Side-chain swaps in an antibody against a Methylobacterium DUF1496 protein

The target, a DUF1496 domain-containing protein from Methylobacterium: MRLALPLLAALTVAALSRPAGAETIVNERFGCHTQEVTDRLFKLVMAGEEEAFGQLLKVSLASGECRSWKLGEEVRLENRTMTYGCIALKDSQDRCYWTPLSAIEKAN

The starting antibody Fv: VH: QVQLVQSGAEVKKPGSSVKVSCKASGYTSTNDLISWVRQAPGQGLEYLGIISPEDGDANYNEKFKGRVTITADKSTSTAYMELSSLRSEDTAVYYCARAFRVLDLIVWYFGVWGQGTMVTVSS VL: DVVMTQSPLSLPVTLGQPASISCRSSQSILQGDPDHFFYWFQQRPGQSPRRLIYEASNRVSGVPDRFSGSGSGTDFTLKISRVEAEDVGVYYCMQSHGDLATFGQGTKLEIK

Predicted complex (target, then binder):
Amino acid sequence: MRLALPLLAALTVAALSRPAGAETIVNERFGCHTQEVTDRLFKLVMAGEEEAFGQLLKVSLASGECRSWKLGEEVRLENRTMTYGCIALKDSQDRCYWTPLSAIEKAN
Amino acid sequence: QVQLVQSGAEVKKPGSSVKVSCKASGYTSTNDLISWVRQAPGQGLEYLGIISPEDGDANYNEKFKGRVTITADKSTSTAYMELSSLRSEDTAVYYCARAFRVLDLIVWYFGVWGQGTMVTVSS
Amino acid sequence: DVVMTQSPLSLPVTLGQPASISCRSSQSILQGDPDHFFYWFQQRPGQSPRRLIYEASNRVSGVPDRFSGSGSGTDFTLKISRVEAEDVGVYYCMQSHGDLATFGQGTKLEIK
């Protein structure tokens, strides 16, 4: 979106009204409350440790530690690294989930 | 411990088609993917495409789109690669290799390969 | 599309000597990105390829520690500290992102 926003009254009002980190899910990924759990899951995937990956993901989804994201869900981005963002449903009070940034960034 | 077993060698004439099979044994899941890679004699590896046997969705290397068709029969845990309008340049060993899907993410670990199928195209 | 360029394409080596194989990517590969995969493969004569190194520098279980990988961004290297007879074969780098995988041309390692 282009901000010709001084004209949109973006001067002072747009700065006050724009929620930080508003994003939309554009690729389905999973994410977890604990960054270490997310890191471990993706490291297991990269290493090809399928059984260990499957067991950890299953338990983590069942406990609510992790969740899967659906296309089009509206989320807020609370914090990020170079490769992960901590995201939650836009209007919820949920703790955020550390999720690959590709979930909210359009692939090439 | 999954194993991929491919169909036997084929000798074909230019202009015909070949269909190579790749049967998975051991265990399989709805997230298993089968990819296809070929190797001409004395040359490198070339990716052809990938399929999800669970839903039948296939994606292809653009270079081969229109000549390659990848299908699967999940009841027999078998994937198929068909290459049409064969030319002598299509002479190669054709491999299937296992990949994995996590939601929309394709995991390309290539840790399990079939034994290869030699396809020879000669006039 | 990403192009992976290996050098050298042919690598004759004396037994017991080190070997080094380079791979250059036409696009930068972001380290730690769960959506990017970078591997080194070995293909011994008459065999299917096998994976040696994942994520540029991590040895696959069972791969001898004389194999090591390094690099980031666009430049990657596979090293063999002391070449053994069973190391004869062709070595490939590979990257993948999304629904496309791209291999380097291969480096044929031979004992001279």
């Amino acid at each position: 979106m282009r901000l010709a926003l001084p004209l949109l009254a973006a001067l002072t009002v747009a700065a006050l009204s724009r929620p930080a980190g508003a994003e939309t899910i554009v690729n389905e990924r999973f994410g977890c409350h604990t960054q270490e759990v997310t890191d471990r899951l993706f490291k297991l995937v990269m290493a090809g440790e399928e059984e260990a990956f499957g067991q950890l993901l299953k338990v983590s989804l069942a406990s609510g530690e992790c969740r899967s994201w659906k296309l089009g869900e509206e989320v807020r981005l609370e914090n990020r690294t170079m490769t992960y963002g901590c995201i939650a449903l836009k209007d919820s009070q949920d703790r955020c989930y550390w999720t690959p940034l590709s979930a909210i960034e359009k692939a090439n | 411990q999954v194993q991929l077993v491919q169909s036997g060698a084929e000798v074909k004439k230019p202009g015909s088609s070949v269909k190579v099979s790749c049967k998975a044994s051991g265990y399989t899941s709805t997230n298993d993917l089968i990819s296809w890679v070929r190797q001409a004699p004395g040359q490198g590896l070339e990716y052809l495409g990938i399929i999800s046997p669970e839903d039948g969705d296939a994606n292809y290397n653009e270079k081969f789109k229109g000549r390659v068709t990848i299908t699967a029969d999940k009841s027999t845990s078998t994937a198929y690669m068909e290459l049409s309008s064969l030319r002598s340049e299509d002479t190669a060993v054709y491999y299937c290799a296992r990949a994995f899907r996590v939601l929309d993410l394709i995991v390309w670990y290539f840790g399990v390969w079939g034994q290869g199928t030699m396809v020879t195209v000669s006039s | 599309d990403v192009v992976m360029t290996q050098s050298p394409l042919s690598l004759p080596v004396t037994l017991g000597q080190p070997a080094s194989i380079s791979c250059r990517s036409s696009q930068s590969i972001l380290q730690g990105d769960p959506d990017h995969f970078f591997y080194w493969f070995q293909q011994r004569p008459g065999q299917s390829p096998r994976r040696l190194i994942y994520e540029a520098s991590n040895r696959v279980s069972g791969v001898p520690d004389r194999f090591s990988g390094s690099g980031s961004g666009t430049d990657f290297t596979l090293k063999i500290s002391r070449v053994e007879a069973e190391d004869v074969g062709v070595y490939y780098c590979m990257q993948s992102h999304g629904d496309l995988a791209t291999f380097g041309q291969g480096t044929k390692l031979e004992i001279k």

The site includes the target's helical residues Phe42, Val45, Met46, Ala47, Glu50 and Phe53, the stretch from Glu28 to Phe30, and a patch around Thr83. The antibody reaches it mainly through its CDR-H3 and CDR-L1 loops. Antibody residues are labelled heavy or light, all others belong to the target, and numbering is sequential along each chain. Every structure and binding outcome here is computed rather than measured.

Trial 1. Light Asp33, in CDR-L1, only grazes target Met46 and Thr83. Does light D33E improve predicted binding?

Result: No, it makes it worse. The longer side chain hydrogen-bonds to Ser102, but light Leu30 loses Thr83 and heavy Phe100 loses Phe53. Reaching the new partner may unsettle the surrounding packing.

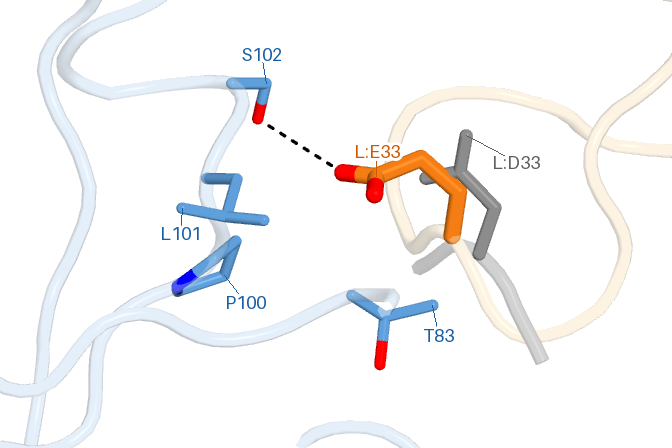
Light D33E, with the old side chain gray, the new one orange, and target Thr83, Pro100, Leu101 and Ser102 blue. Each close-up shows one of several predicted models, with close polar atoms joined by dashes; a bond that most other predictions lack is treated as absent in the text.

Trial 2. In CDR-H3, heavy Asp104 hydrogen-bonds to the backbone of target Glu28 despite their like charges, and heavy Leu105 rests against Arg29 and Phe42. In which direction does heavy D104R + L105A push predicted binding?

Result: Sharply downward. The antibody cannot be placed reliably. Alanine probably gives up hydrophobic packing, and arginine may be repelled by Arg29, but their effects cannot be separated.

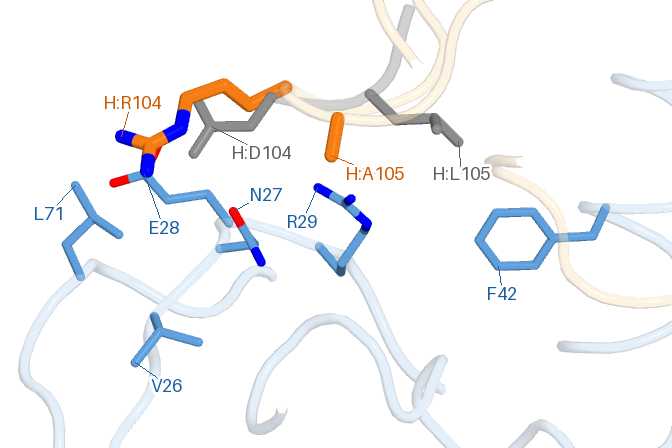
Heavy D104R + L105A, overlaid on the earlier pose, with target Val26, Glu28, Arg29 and Phe42.

Trial 3. In CDR-L1, light Pro34 nestles against target Phe42, Tyr84 and Pro100, while light Phe37 touches Met46. Does light P34R + F37Y weaken predicted binding?

Result: Yes, greatly. No dependable arrangement emerges. A long, charged arginine seems ill suited to the proline's hydrophobic niche, though the tyrosine could also contribute.

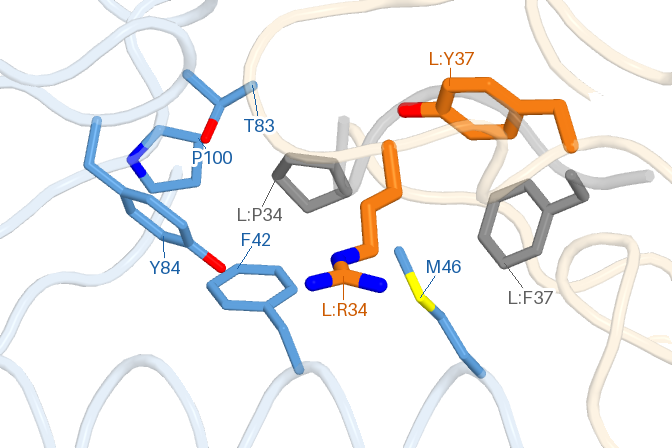
Light P34R + F37Y, overlaid on the earlier pose, with target Phe42, Met46, Tyr84 and Pro100.

Trial 4. Heavy Leu105 lies against target Arg29 and Phe42. Does heavy L105F improve predicted binding?

Result: No, it makes it far worse. The model settles on no clear binding mode. Phenylalanine is still hydrophobic, so the likely problem is the size and shape of its ring.

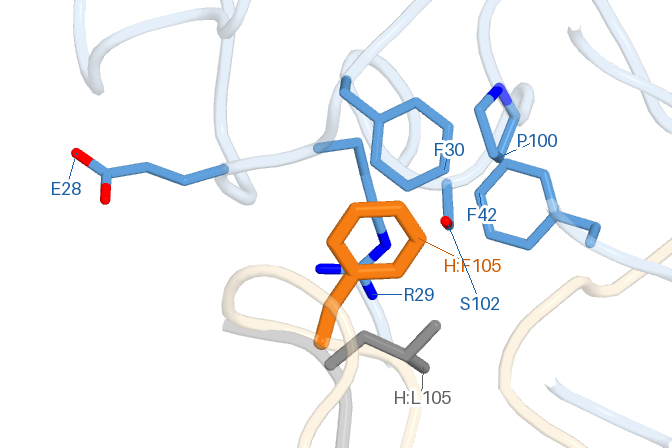
Heavy L105F, overlaid on the earlier pose, with target Arg29, Phe30, Phe42 and Pro100.

Trial 5. Heavy Asp104 holds the backbone of target Glu28, and light Gln31, in CDR-L1, brushes Thr83. In which direction does heavy D104Y + light Q31N push predicted binding?

Result: Steeply downward. The pose is too uncertain to show new contacts. The heavy swap disturbs the more engaged residue, but this trial alone cannot assign blame.

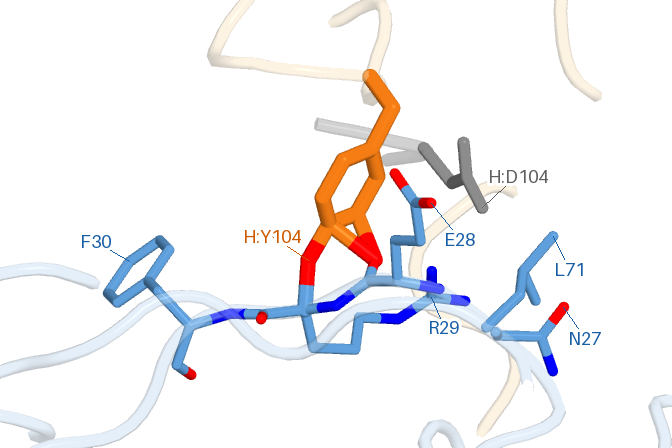
Heavy D104Y with target Asn27, Glu28, Arg29, Phe30 and Leu71.

Trial 6. Light Pro34 sits among the rings of target Phe42, Tyr84 and Pro100. Does light P34W weaken predicted binding?

Result: Yes, severely. The complex has no trustworthy geometry. Tryptophan, like arginine, is much larger than proline and lacks its backbone constraint, so either crowding or altered loop shape could be responsible.

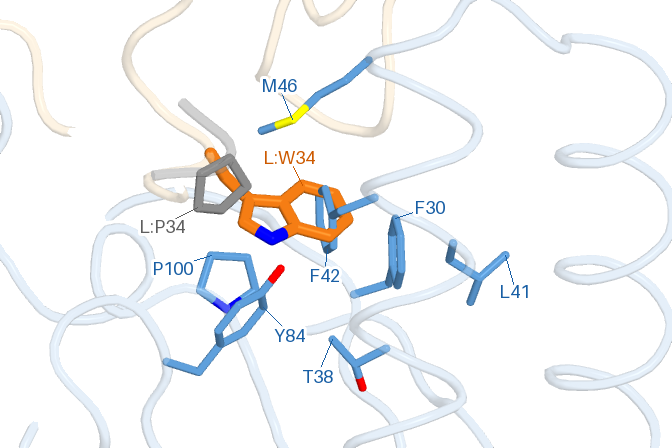
Light P34W, overlaid on the earlier pose, with target Phe42, Met46, Tyr84 and Pro100.

Trial 7. Heavy Tyr109, in CDR-H3, leans on target Gly48. Does heavy Y109N improve predicted binding?

Result: Yes. Asparagine only skims Gly48 and Glu50, and heavy Phe100 loses Phe53, so the contacts do not explain the gain. A small polar residue may fit this edge more easily. The swap is kept, giving a new best design so far.

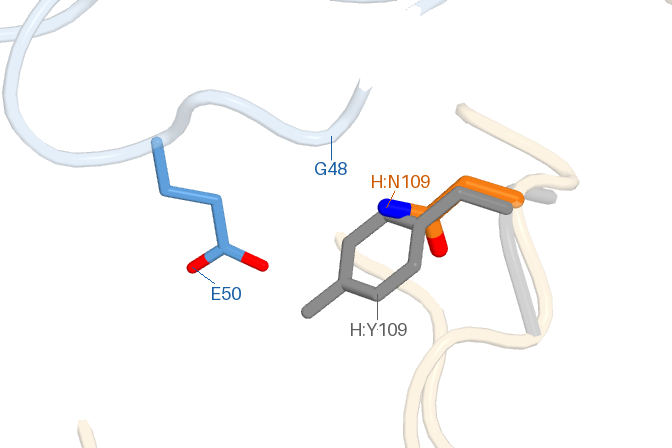
Heavy Y109N with target Gly48 and Glu50.

Trial 8. Heavy Leu103, in CDR-H3, fits against target Glu28, Arg29, Phe30 and Ser68, while light Asp33 grazes Met46 and Thr83. In which direction does heavy L103I + light D33L push predicted binding?

Result: Far downward. Isoleucine retains only Glu28, and the new light leucine hardly reaches Thr83. Heavy Phe100 and heavy Asn109 gain contacts, while light Leu30 and light Tyr39 lose some. Isoleucine's branching near the backbone plausibly spoils a close fit, although neither swap is tested alone.

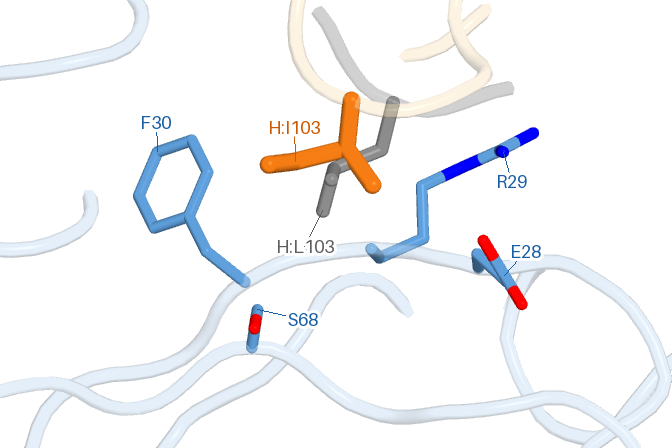
Heavy L103I with target Glu28, Arg29, Phe30 and Ser68.

Trial 9. Heavy Arg101, in CDR-H3, has no lasting target contact, and light Phe37 touches Met46. Does heavy R101K + light F37Q weaken predicted binding?

Result: No, it strengthens it. Lysine stays unengaged and glutamine still meets Met46. Heavy Phe100 regains Phe53, heavy Val102 adds Val45, and heavy Val107 adds Met46, though light Pro34 loses Tyr84 and light Tyr39 loses a hydrogen bond to Met46. CDR-H3 may be seated better on the helical surface. Both swaps join the best design so far, their separate shares unknown.

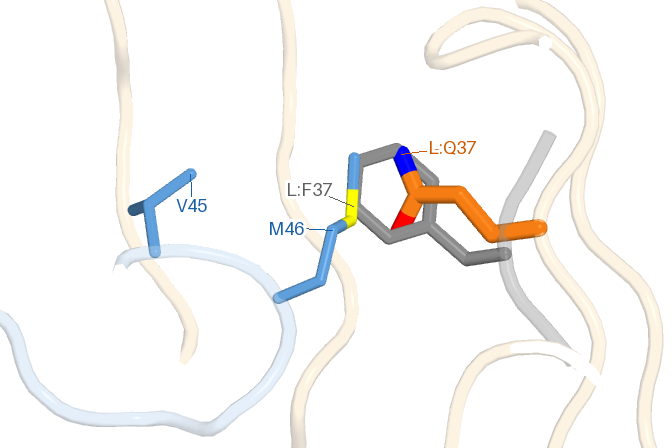
Light F37Q with target Val45 and Met46.

Trial 10. Light Tyr54, in the framework, covers target Met46 and Ala47. Does light Y54D improve predicted binding?

Result: No, it's roughly neutral. Aspartate touches only Ala47, and hydrogen bonds from light Arg51 to the target backbone and from heavy Asn109 to Glu50 disappear. These contacts seem dispensable, but the swap is not kept.

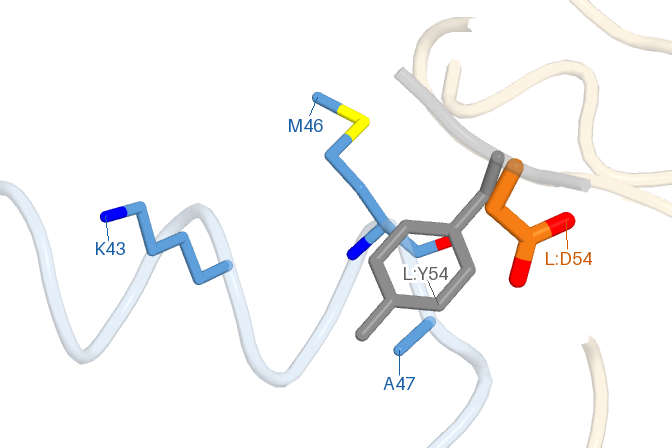
Light Y54D with target Lys43, Met46 and Ala47.

Trial 11. Heavy Phe100, in CDR-H3, now contacts target Val45, Glu50 and Phe53. In which direction does heavy F100Y push predicted binding?

Result: Nowhere; it stays about level. Tyrosine keeps all three partners, suggesting that its hydroxyl has room but adds little. Phenylalanine remains.

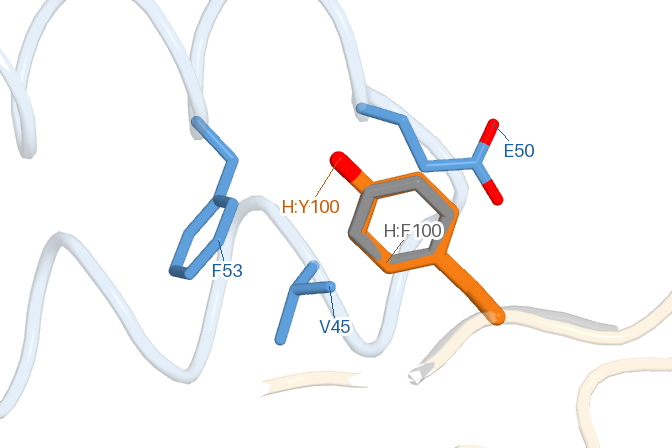
Heavy F100Y with target Val45, Glu50 and Phe53.

Trial 12. Heavy Arg98, at the base of CDR-H3, forms a salt bridge with target Glu50, and light Asp33 now rests on Thr83. Does heavy R98T + light D33H weaken predicted binding?

Result: Yes, it does. Histidine keeps Thr83, but threonine makes no steady contact, and heavy Asp32 ends up near the like-charged Glu50. Light Arg51 also loses its hydrogen bonds to the target backbone, and light Asp35 its packing with Ser102. The missing salt bridge is a likely cause, though it is not isolated.

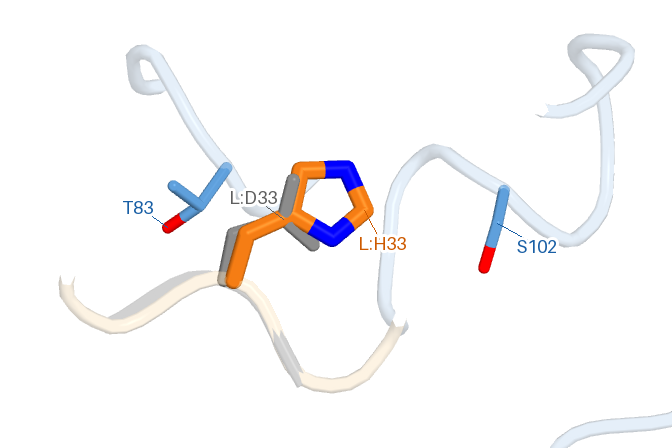
Light D33H with target Thr83 and Ser102.

Trial 13. The ring of heavy Phe100 lies against target Val45, Glu50 and Phe53. Does heavy F100K improve predicted binding?

Result: No, it's about neutral. Lysine gives up Phe53 but keeps Val45 and forms a salt bridge with Glu50, while light Glu55 trades Met46 for a salt bridge with Lys43. Charge pairing may offset the lost packing. The swap is set aside.

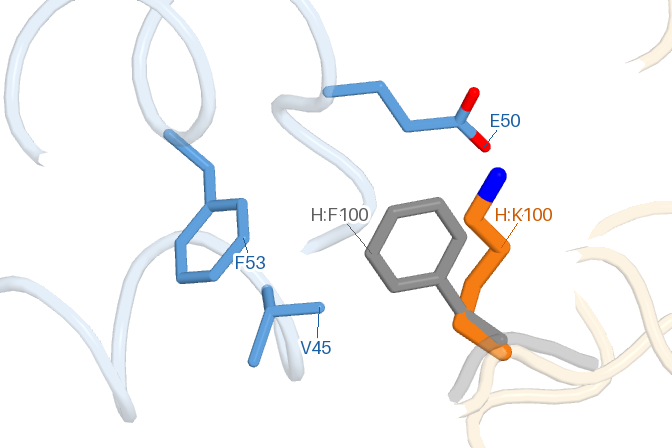
Heavy F100K with target Val45, Glu50 and Phe53.

Trial 14. With heavy Phe100 still against target Val45, Glu50 and Phe53, in which direction does heavy F100M push predicted binding?

Result: Nowhere; it essentially stays put. Methionine reaches the same three residues, so an aromatic ring appears unnecessary here. The best design so far is unchanged.

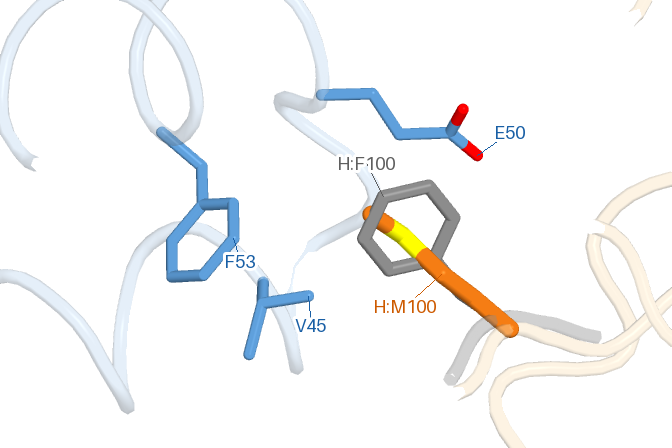
Heavy F100M with target Val45, Glu50 and Phe53.

Trial 15. Heavy Asp104 bonds to the backbone of target Glu28 through both its own backbone and its side chain. Does heavy D104Y alone weaken predicted binding?

Result: Yes, by a wide margin. Tyrosine still touches Glu28, but both hydrogen bonds vanish, as do bonds from heavy Asn109 to Glu50 and light Arg51 to Ala47. Removing the charge repulsion apparently cannot repay the lost backbone grip. This swap could also account for trial 5.

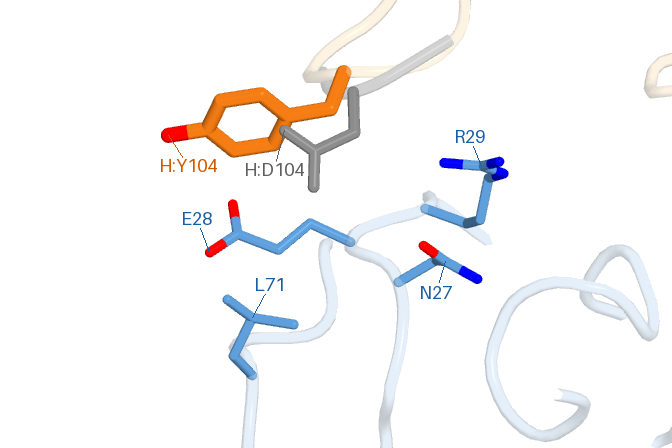
Heavy D104Y with target Asn27, Glu28, Arg29 and Leu71.

Trial 16. Heavy Asp104 makes its two hydrogen bonds beside the negative charge of target Glu28, and light Val60, in CDR-L2, has no regular target partner. Does heavy D104Q + light V60F improve predicted binding?

Result: Yes. Glutamine preserves both bonds without the like charge, and phenylalanine reaches Ala47. Light Pro34 regains Tyr84, and heavy Asn109 trades its bond to Glu50 for one to the Met46 backbone. Against that, light Arg51 loses its backbone bonds and heavy Asp32 nears Glu50. Charge relief at Glu28, added packing or both may explain the gain. Both swaps are kept.

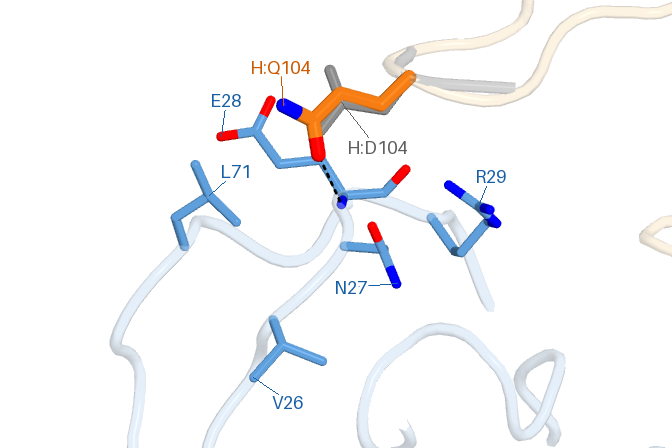
Heavy D104Q with target Val26, Asn27, Glu28, Arg29 and Leu71.

The best design overall carries heavy R101K + D104Q + Y109N and light F37Q + V60F. It is predicted to bind far better than the start, with a confidently modelled interface.

Its sequence: VH: QVQLVQSGAEVKKPGSSVKVSCKASGYTSTNDLISWVRQAPGQGLEYLGIISPEDGDANYNEKFKGRVTITADKSTSTAYMELSSLRSEDTAVYYCARAFKVLQLIVWNFGVWGQGTMVTVSS VL: DVVMTQSPLSLPVTLGQPASISCRSSQSILQGDPDHQFYWFQQRPGQSPRRLIYEASNRFSGVPDRFSGSGSGTDFTLKISRVEAEDVGVYYCMQSHGDLATFGQGTKLEIK

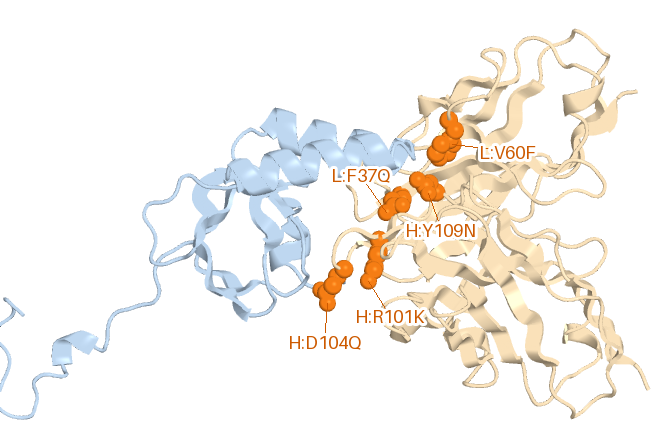
The whole final complex, with the target pale blue, the antibody pale orange, and side chains that differ from the start as orange spheres.

What does this target want from a binder? The predictions favor a CDR-H3 fitted closely to the stretch from Glu28 to Phe30. That means leucines at heavy 103 and 105 and, between them, a polar residue that preserves the hydrogen bonds to the Glu28 backbone, glutamine in the best design. They also favor compact light Pro34 against Phe42, Tyr84 and Pro100, and positive heavy Arg98 opposite Glu50. Light Asp35 pairs with Arg29, and heavy Val102 and heavy Val107 cover hydrophobic surface around Val45, though these positions are never varied.

Around the helical patch, the predictions prefer asparagine to tyrosine at heavy 109. Light Gln37 on Met46 and light Phe60 on Ala47 each belong to a favorable pair of swaps. Heavy 100 accepts aromatic or long flexible side chains, and light 54 tolerates aspartate.

The swaps to avoid are aromatic rings at heavy 104, heavy 105 or light 34, and glutamate at light 33. On the less certain evidence of paired swaps, the predictions also discourage isoleucine at heavy 103 and giving up the salt bridge from heavy Arg98 to target Glu50.